Mutating a minibinder against phage tail assembly chaperone G

The target is phage tail assembly chaperone G, from Bacillales.

Target sequence: MENSIKITLRIKGENKTFINDFVSARVFKNALSLNKHFSEGRDLGDVTTFEKMVEFICMAFDHKFTVEDVWDGLSAAQIQTEPVRIFNEALSLGGLAVKTPPEEGGNEPGE

Starting binder sequence: SEEAERRGQRIKRRGIRRFKRRVDRLDEEEVPLERGQRALQRLLRRLVRRAKRKGVSRYIINLLRMKPTFLQNAWEIRAQARALASGEGPAAAR

Folding the sequences together gives this model.
């Protein structure tokens, strides 16, 4: 079973994919702590929340890239979704039960 | 516009509050993990659909998903702890 997380960043005009195939207890601990912080606190400002998630990403990939690499390497749309995706994957791999996928084929057009 | 952004932020905050109340009820009723996951995902889907129908921006929709994610993760951790305390491990304990 795969125990990895990965992210693709655009760096110097090229897409580079980084993989962590051993999500450490330190990464898991930081994810738990950050999740507790966000779940219990008053809403942080939107930018502050994104900043903390980007810092988590850098730590989760052993600082193979900088926070600036993330801000520059993800599109404006990606920064809104990728950090949470990676964060949740780290929690799932860290020994919690495998979560039911958020959405399973239930595609409703809406409207 | 600034007014549309303020309205979108209000819709987001009200949705998050409703989601948090549902989490509190799941805690109080000690709902099992799988059932609670479904209930929370159904509620979030409804909140997002309603926000989209009201014209809330894609940015604010993404924010509306964020706090509930943290709340649901925290709830799932508590639900798993309850299962372990009753002598029943996670499904992966086979």
């Amino acid at each position: 079973m795969e125990n990895s997380i990965k992210i693709t960043l655009r760096i110097k005009g090229e897409n580079k994919t980084f993989i962590n195939d051993f999500v450490s207890a330190r990464v898991f601990k930081n994810a738990l702590s950050l999740n507790k912080h966000f779940s219990e606190g008053r809403d942080l400002g939107d930018v502050t929340t994104f900043e903390k998630m980007v810092e988590f990403i850098c730590m989760a990939f052993d600082h193979k890239f900088t926070v600036e690499d993330v801000w520059d390497g993800l599109s404006a749309a990606q920064i809104q979704t990728e950090p949470v995706r990676i964060f949740n994957e780290a929690l799932s791999l860290g020994g919690l039960a495998v979560k039911t996928p958020p959405e399973e084929g239930g595609n409703e057009p809406g409207e | 516009s600034e007014e549309a952004e303020r309205r979108g932020q209000r819709i987001k905050r009200r949705g998050i509050r409703r989601f948090k109340r549902r989490v509190d009820r799941l805690d109080e009723e000690e709902v099992p993990l799988e059932r609670g996951q479904r209930a929370l995902q159904r509620l979030l889907r409804r909140l997002v659909r309603r926000a989209k129908r009201k014209g809330v921006s894609r940015y604010i929709i993404n924010l509306l998903r964020m706090k509930p994610t943290f709340l649901q993760n925290a709830w799932e951790i508590r639900a798993q702890a309850r299962a372990l305390a009753s002598g029943e491990g996670p499904a992966a304990a086979r």

All structures and binding effects described here are predicted by computation, and none has been measured at the bench.

The first mutant is N73→Y, made with the starting binder as the template. N73, on the binder's third helix, hydrogen-bonds to target N35, N88 and K99 and rests against target L91. Computed binding goes down sharply, and the mutant cannot be placed reliably on the target. A tyrosine ring is probably too large for a site that accommodates a short amide. N73 stays.

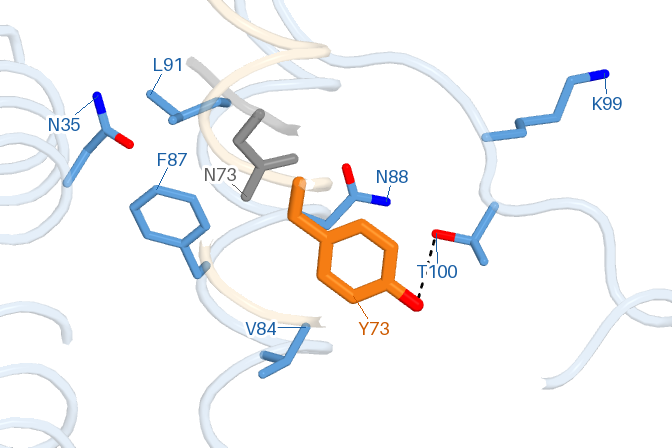
N73→Y among target N35, N88, L91 and K99, with the old side chain in gray, the new one in orange and target residues in blue. Each close-up shows one of several predicted models, with close polar atoms joined by dashes; the text counts only contacts that most of the models share.

Q41→L changes a glutamine on the binder's second helix that only grazes target T100, P101 and P102. The predicted effect is neutral. The leucine finds no lasting partner, so it seems to replace one marginal residue with another. Binder E76 picks up a contact with target V98, but the template stands.

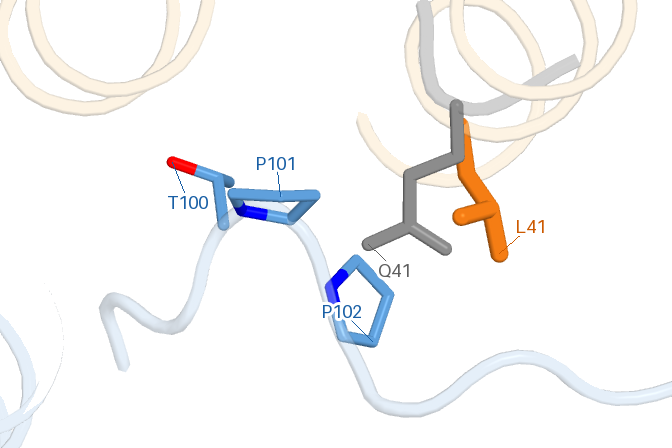
Q41→L beside target T100, P101 and P102.

R58→Q removes a charge from the third helix, where the arginine just brushes target Q80. Computed binding is essentially unchanged, and the mutation is not kept. The glutamine makes the same faint contact, suggesting that little depends on this charge.

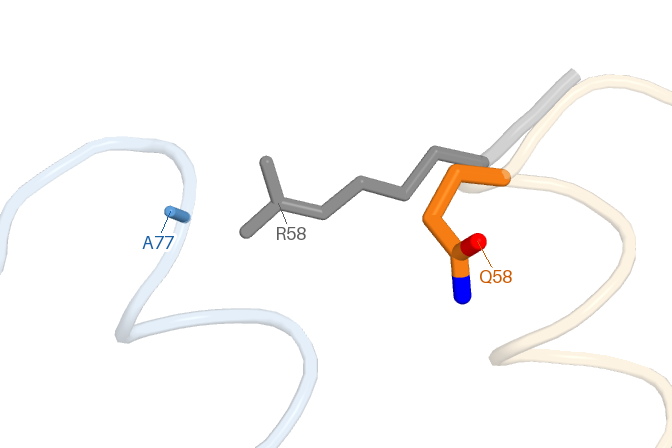
R58→Q near target A77.

A74→D puts an acid on the third helix in place of an alanine that lightly touches target N35 and S39. Computed binding holds level. The aspartate sits against target S39, and binder K67 gains a hydrogen bond to the backbone of that serine. The cost of drawing a carboxylate out of water may offset these gains. The template keeps A74.

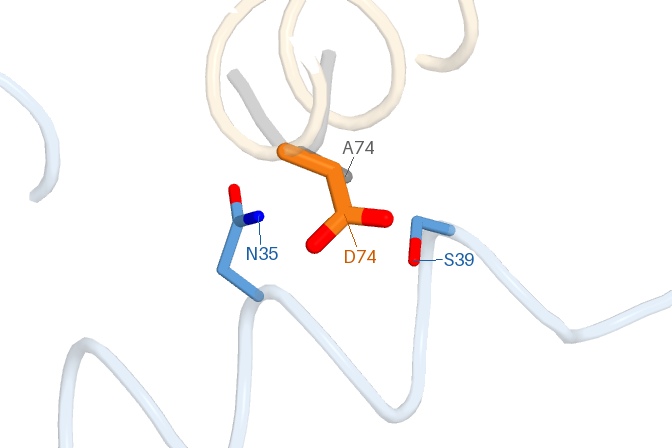
A74→D with target N35 and S39.

Q41→R + N73→I alters both the glutamine at the edge of target T100 to P102 and the asparagine bonded to target N35, N88 and K99. The predicted effect is strongly negative, and no dependable complex emerges. Isoleucine has no side-chain group that can hydrogen-bond, which makes it the likelier cause, although this mutant cannot separate the mutations. The pair is dropped.

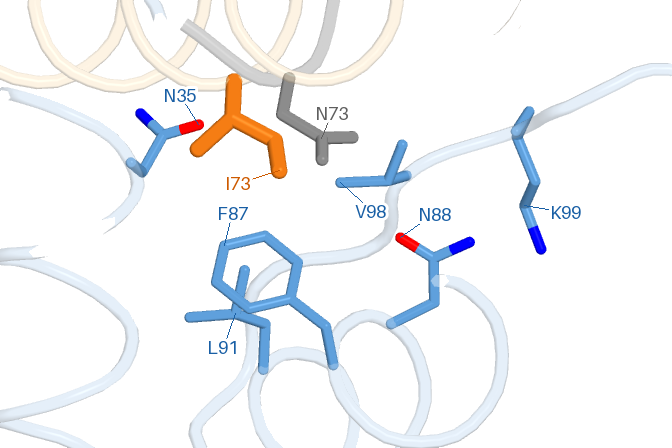
N73→I among target N35, N88, L91 and K99.

Q72→F + E76→V makes positions a turn apart on the third helix hydrophobic. Q72 has no regular partner, and E76 only skims target K99. Computed binding goes up, and this mutant becomes the template. F72 now lies against target V98 and V76 against target A97. Nearby, binder Q41 settles onto target T100, binder N73 reaches target V98, and binder Q80 hydrogen-bonds to the backbone of target A97. The pair plausibly gives this nonpolar stretch of target loop a matching surface to lie on, though neither mutation can be credited alone.

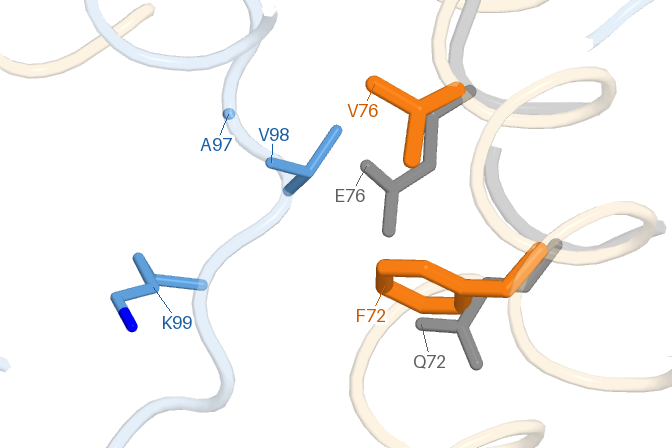
Q72→F + E76→V alongside target A97, V98 and K99.

Q41→R is next made by itself, on a template where Q41 contacts target T100 and P101. The predicted effect is positive, and R41 is carried forward. The arginine keeps the contact with target T100 and donates a hydrogen bond to the backbone of target K99, which its greater reach presumably allows. Binder V76 also gains target V98, while binder K67 and F70 meet target L44. This points further to N73→I as the trouble in the earlier pair, although the template has changed since.

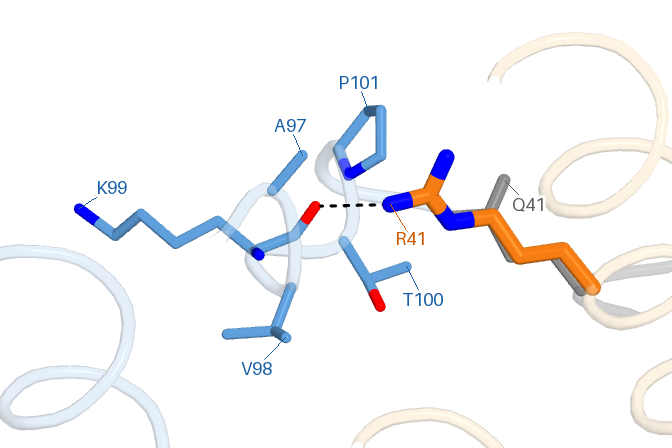
Q41→R beside the target stretch from A97 to P101.

R49→Q replaces a second-helix arginine that forms a salt bridge with E111, the last residue of the target chain. Computed binding hardly moves, so R49 stays. The glutamine loses the contact altogether. An exposed ion pair with a chain end that is likely to be mobile may simply be worth little.

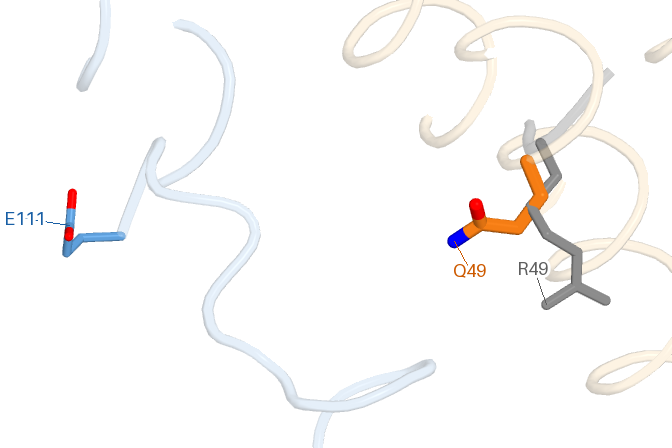
R49→Q with target E111.

Y59→N + F70→Y changes two aromatics on the third helix. Y59 hydrogen-bonds to the backbone of target G45 and leans on target Q80, while F70 nestles among target N35, F38, S39, L44, M53 and F87. Computed binding goes down steeply, and both mutations are discarded. N59 hydrogen-bonds to target Q80 instead of G45. Y70 keeps the backbone hydrogen bond to target N35 and gains target T49, but loses L44 and M53. A hydroxyl may be unwelcome in that largely hydrophobic pocket, or the missing ring at 59 may be responsible, or both.

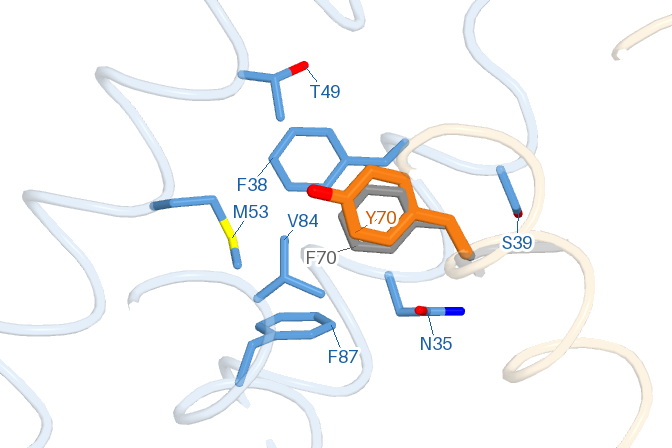
F70→Y among target N35, F38, T49, M53 and F87.

F72→D swaps the ring lying against target V98 for a short acid. The predicted effect is negative. The aspartate leaves V98 and makes only glancing contact with target K99. This single mutation supports the idea that F72 contributes by covering the valine, which a carboxylate is poorly suited to do. F72 is retained.

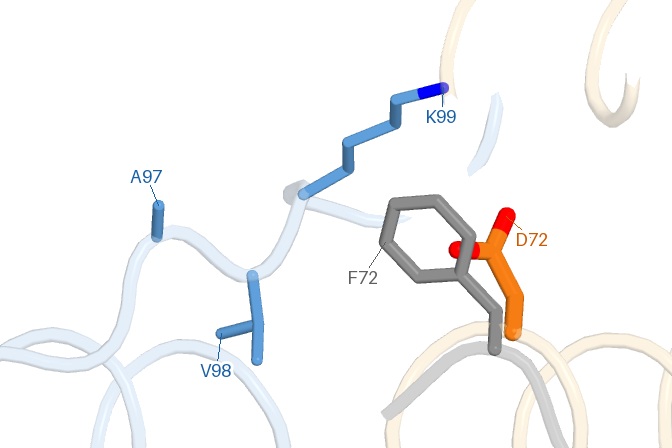
F72→D beside target A97, V98 and K99.

N73→Q lengthens by one methylene the amide that now hydrogen-bonds to target N35 and N88 and touches target L91 and V98. Computed binding goes down by a wide margin, leaving N73 in the template. The glutamine holds on to target N88 and L91 but loses N35 and V98. The disturbance also spreads: binder F70 loses its backbone hydrogen bond to target N35, binder M66 comes off target V84, and binder Q37 releases the backbone of target A97. The longer side chain appears to push the helix out of position, so size seems to matter here as well as chemistry.

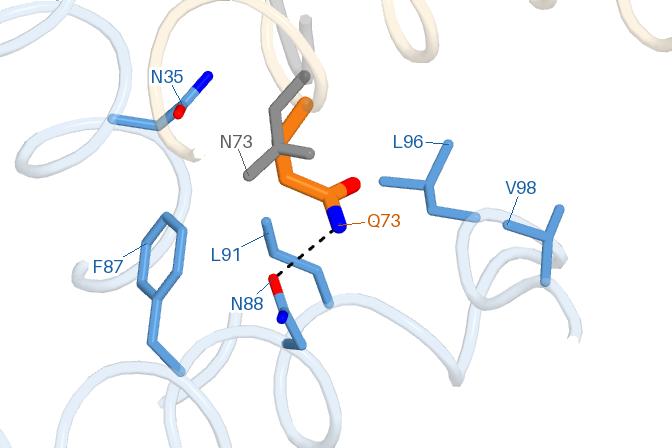
N73→Q among target N35, N88, L91 and V98.

L71→H replaces a third-helix leucine that rests on target S39. Computed binding goes up, and H71 joins the template. The histidine touches the same serine, so its own contacts do not explain the gain. Elsewhere, binder Q9 and Y59 form hydrogen bonds to target D46, and binder K67 forms a salt bridge with target D43 while giving up the backbone of target F38. Binder K67 and F70 both lose target L44. The benefit may come from this rearrangement around the target's acidic residues.

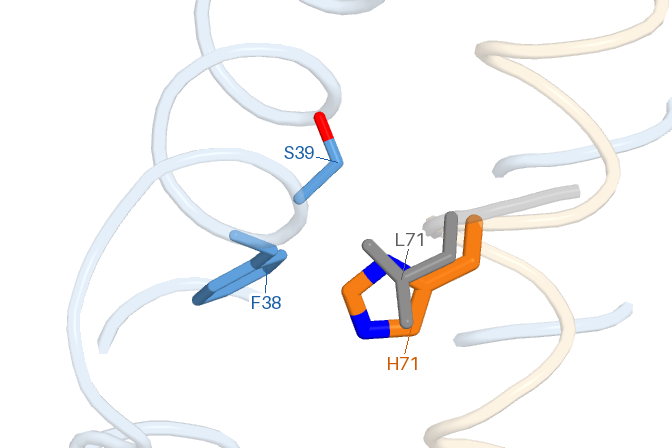
L71→H with target F38 and S39.

A91→G trims a loop residue near the binder's C-terminus that has no persistent contact with the target. The predicted effect is negligible. Glycine makes no such contact either, which probably explains the indifference, and A91 remains.

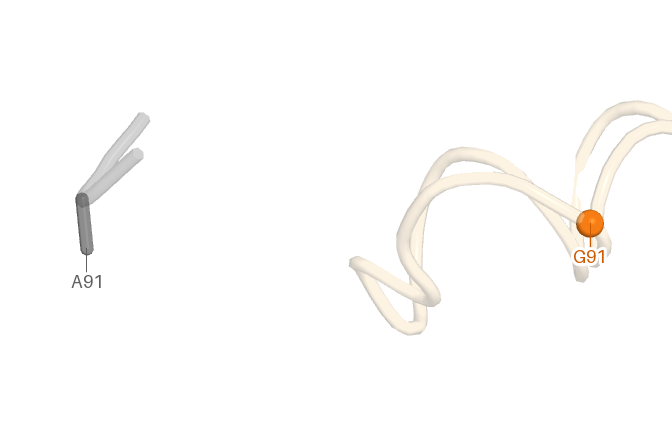
A91→G, with the old binder laid onto the new pose and no target residue close enough to draw.

R58→Q returns on the current template, where the arginine still only brushes target Q80. Computed binding stays about where it is. The glutamine is just as peripheral, so the intervening mutations have apparently given this position no new role. It is not adopted.

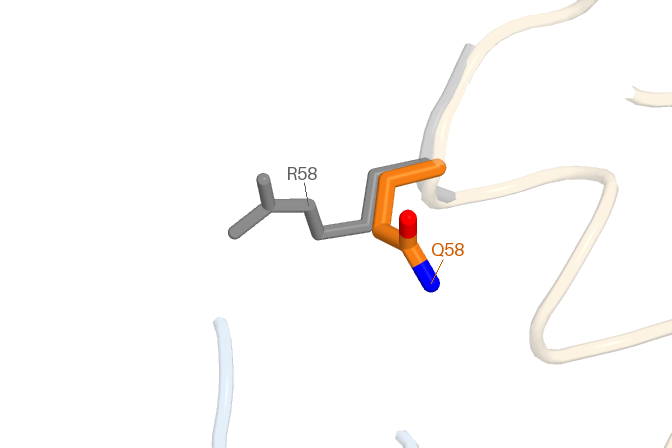
R58→Q, with no target residue near enough to show.

R58→Q + G89→S combines that same mutation at the fringe of target Q80 with one in the binder's C-terminal loop, where G89 has no stable partner. The predicted effect is again neutral. Q58 remains in faint contact and S89 does not engage the target, consistent with both lying outside the working interface. The template is unchanged.

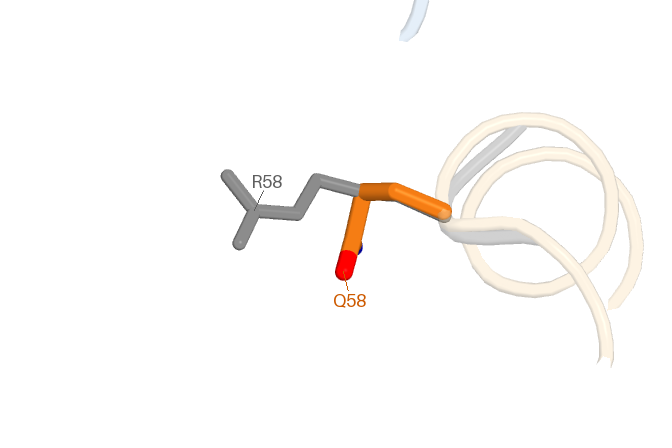
R58→Q in the double mutant, with no target residue within drawing range.

N73→P + V76→Y changes the asparagine bonded to target N35 and N88 together with the valine lying against target A97 and V98. The predicted effect is severely negative, with no trustworthy placement of the binder. Proline removes the side-chain amide and tends to kink a helix, which would fit the other results at 73, although the bulky tyrosine could also crowd the target loop. Neither is kept.

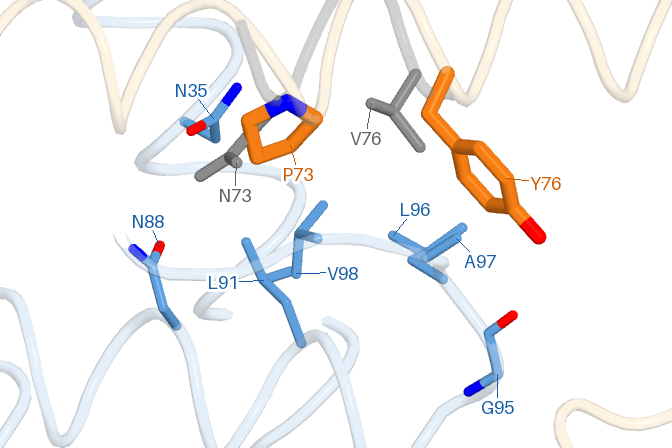
N73→P + V76→Y laid onto the earlier design's pose, near target N35, N88, A97 and V98.

R41→W + M66→E replaces an arginine that by now only grazes target K99 and a third-helix methionine tucked against target T49, F50 and V84. Computed binding goes down, and the pair is set aside. The tryptophan spreads over target K99, P101 and P102, while the glutamate touches target T81 and V84 but loses T49 and F50. A charge on this mostly hydrophobic patch is a plausible cause, but the tryptophan's share is unknown.

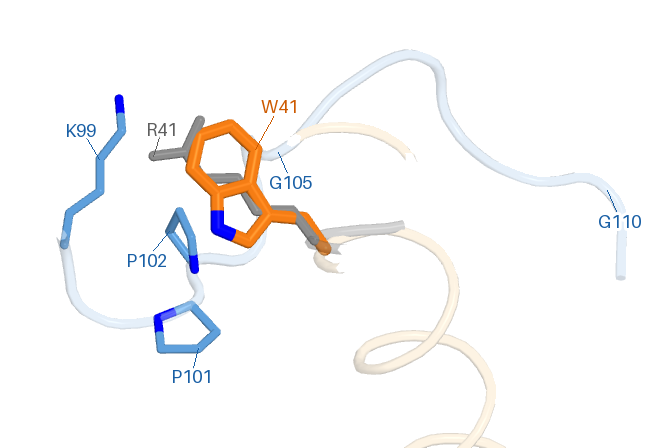
R41→W beside target K99, P101 and P102.

M66→I keeps the position hydrophobic but changes the shape presented to target T49, F50 and V84. The predicted effect is negative, so M66 stays. Isoleucine retains target F50 and V84 and trades T49 for Q80, while binder Y59 loses its own contact with target Q80. As with glutamate, the contact with target T49 is gone, suggesting that the site prefers a side chain that is long and flexible as well as nonpolar.

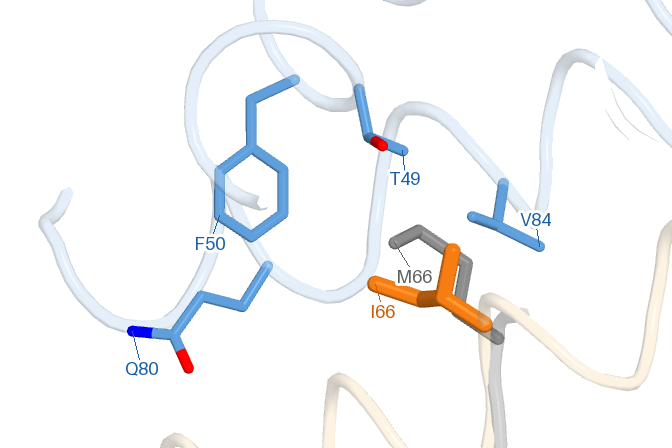
M66→I among target T49, F50, Q80 and V84.

V48→A shortens a second-helix residue with no sustained contact to the target. Computed binding shows no real change, and the template keeps V48. The alanine has no partner either, so the position probably contributes little to the interface.

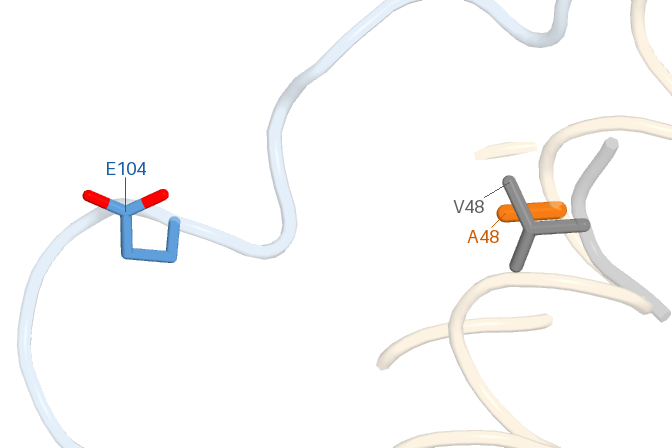
V48→A near target E104.

The best design of the run carries Q41→R + L71→H + Q72→F + E76→V. Its computed binding is far above that of the starting binder, and its interface is predicted with confidence.

Final binder sequence: SEEAERRGQRIKRRGIRRFKRRVDRLDEEEVPLERGQRALRRLLRRLVRRAKRKGVSRYIINLLRMKPTFHFNAWVIRAQARALASGEGPAAAR

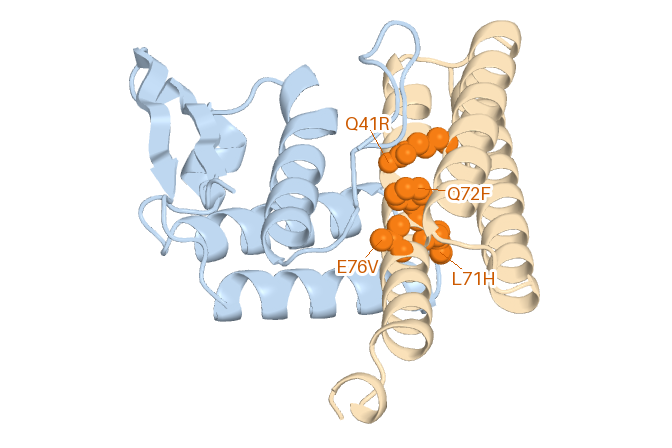
The whole final complex, with the target in pale blue, the binder in pale orange and side chains that differ from the start as orange spheres.

For this target, the predictions favor an interface carried by the binder's third helix. Position 73 wants asparagine, whose short amide bridges target N35 and N88; every mutant that replaces it, even with glutamine, has much lower computed binding. Methionine is preferred at 66, against target T49, F50 and V84. The aromatics are also worth keeping, with binder F70 among target F38, M53 and F87 and binder Y59 by target D46, F50 and Q80, although they are tested only together.

The predicted gains lie around that core. Along the target loop from L96 to K99, they favor hydrophobic side chains at binder 72 and 76 and arginine at 41, though the arginine's direct contact fades in the final model. Histidine is favored at 71, perhaps indirectly, in an arrangement where binder Q9, K12, Y59 and K67 offer hydrogen bonds and positive charge to the acidic patch of target D43 and D46. The predictions argue against an acid at 72, against isoleucine and possibly an acid at 66, and above all against disturbing 73. The mutations tried at binder 48, 49, 58, 74, 89 and 91 leave computed binding much as it is.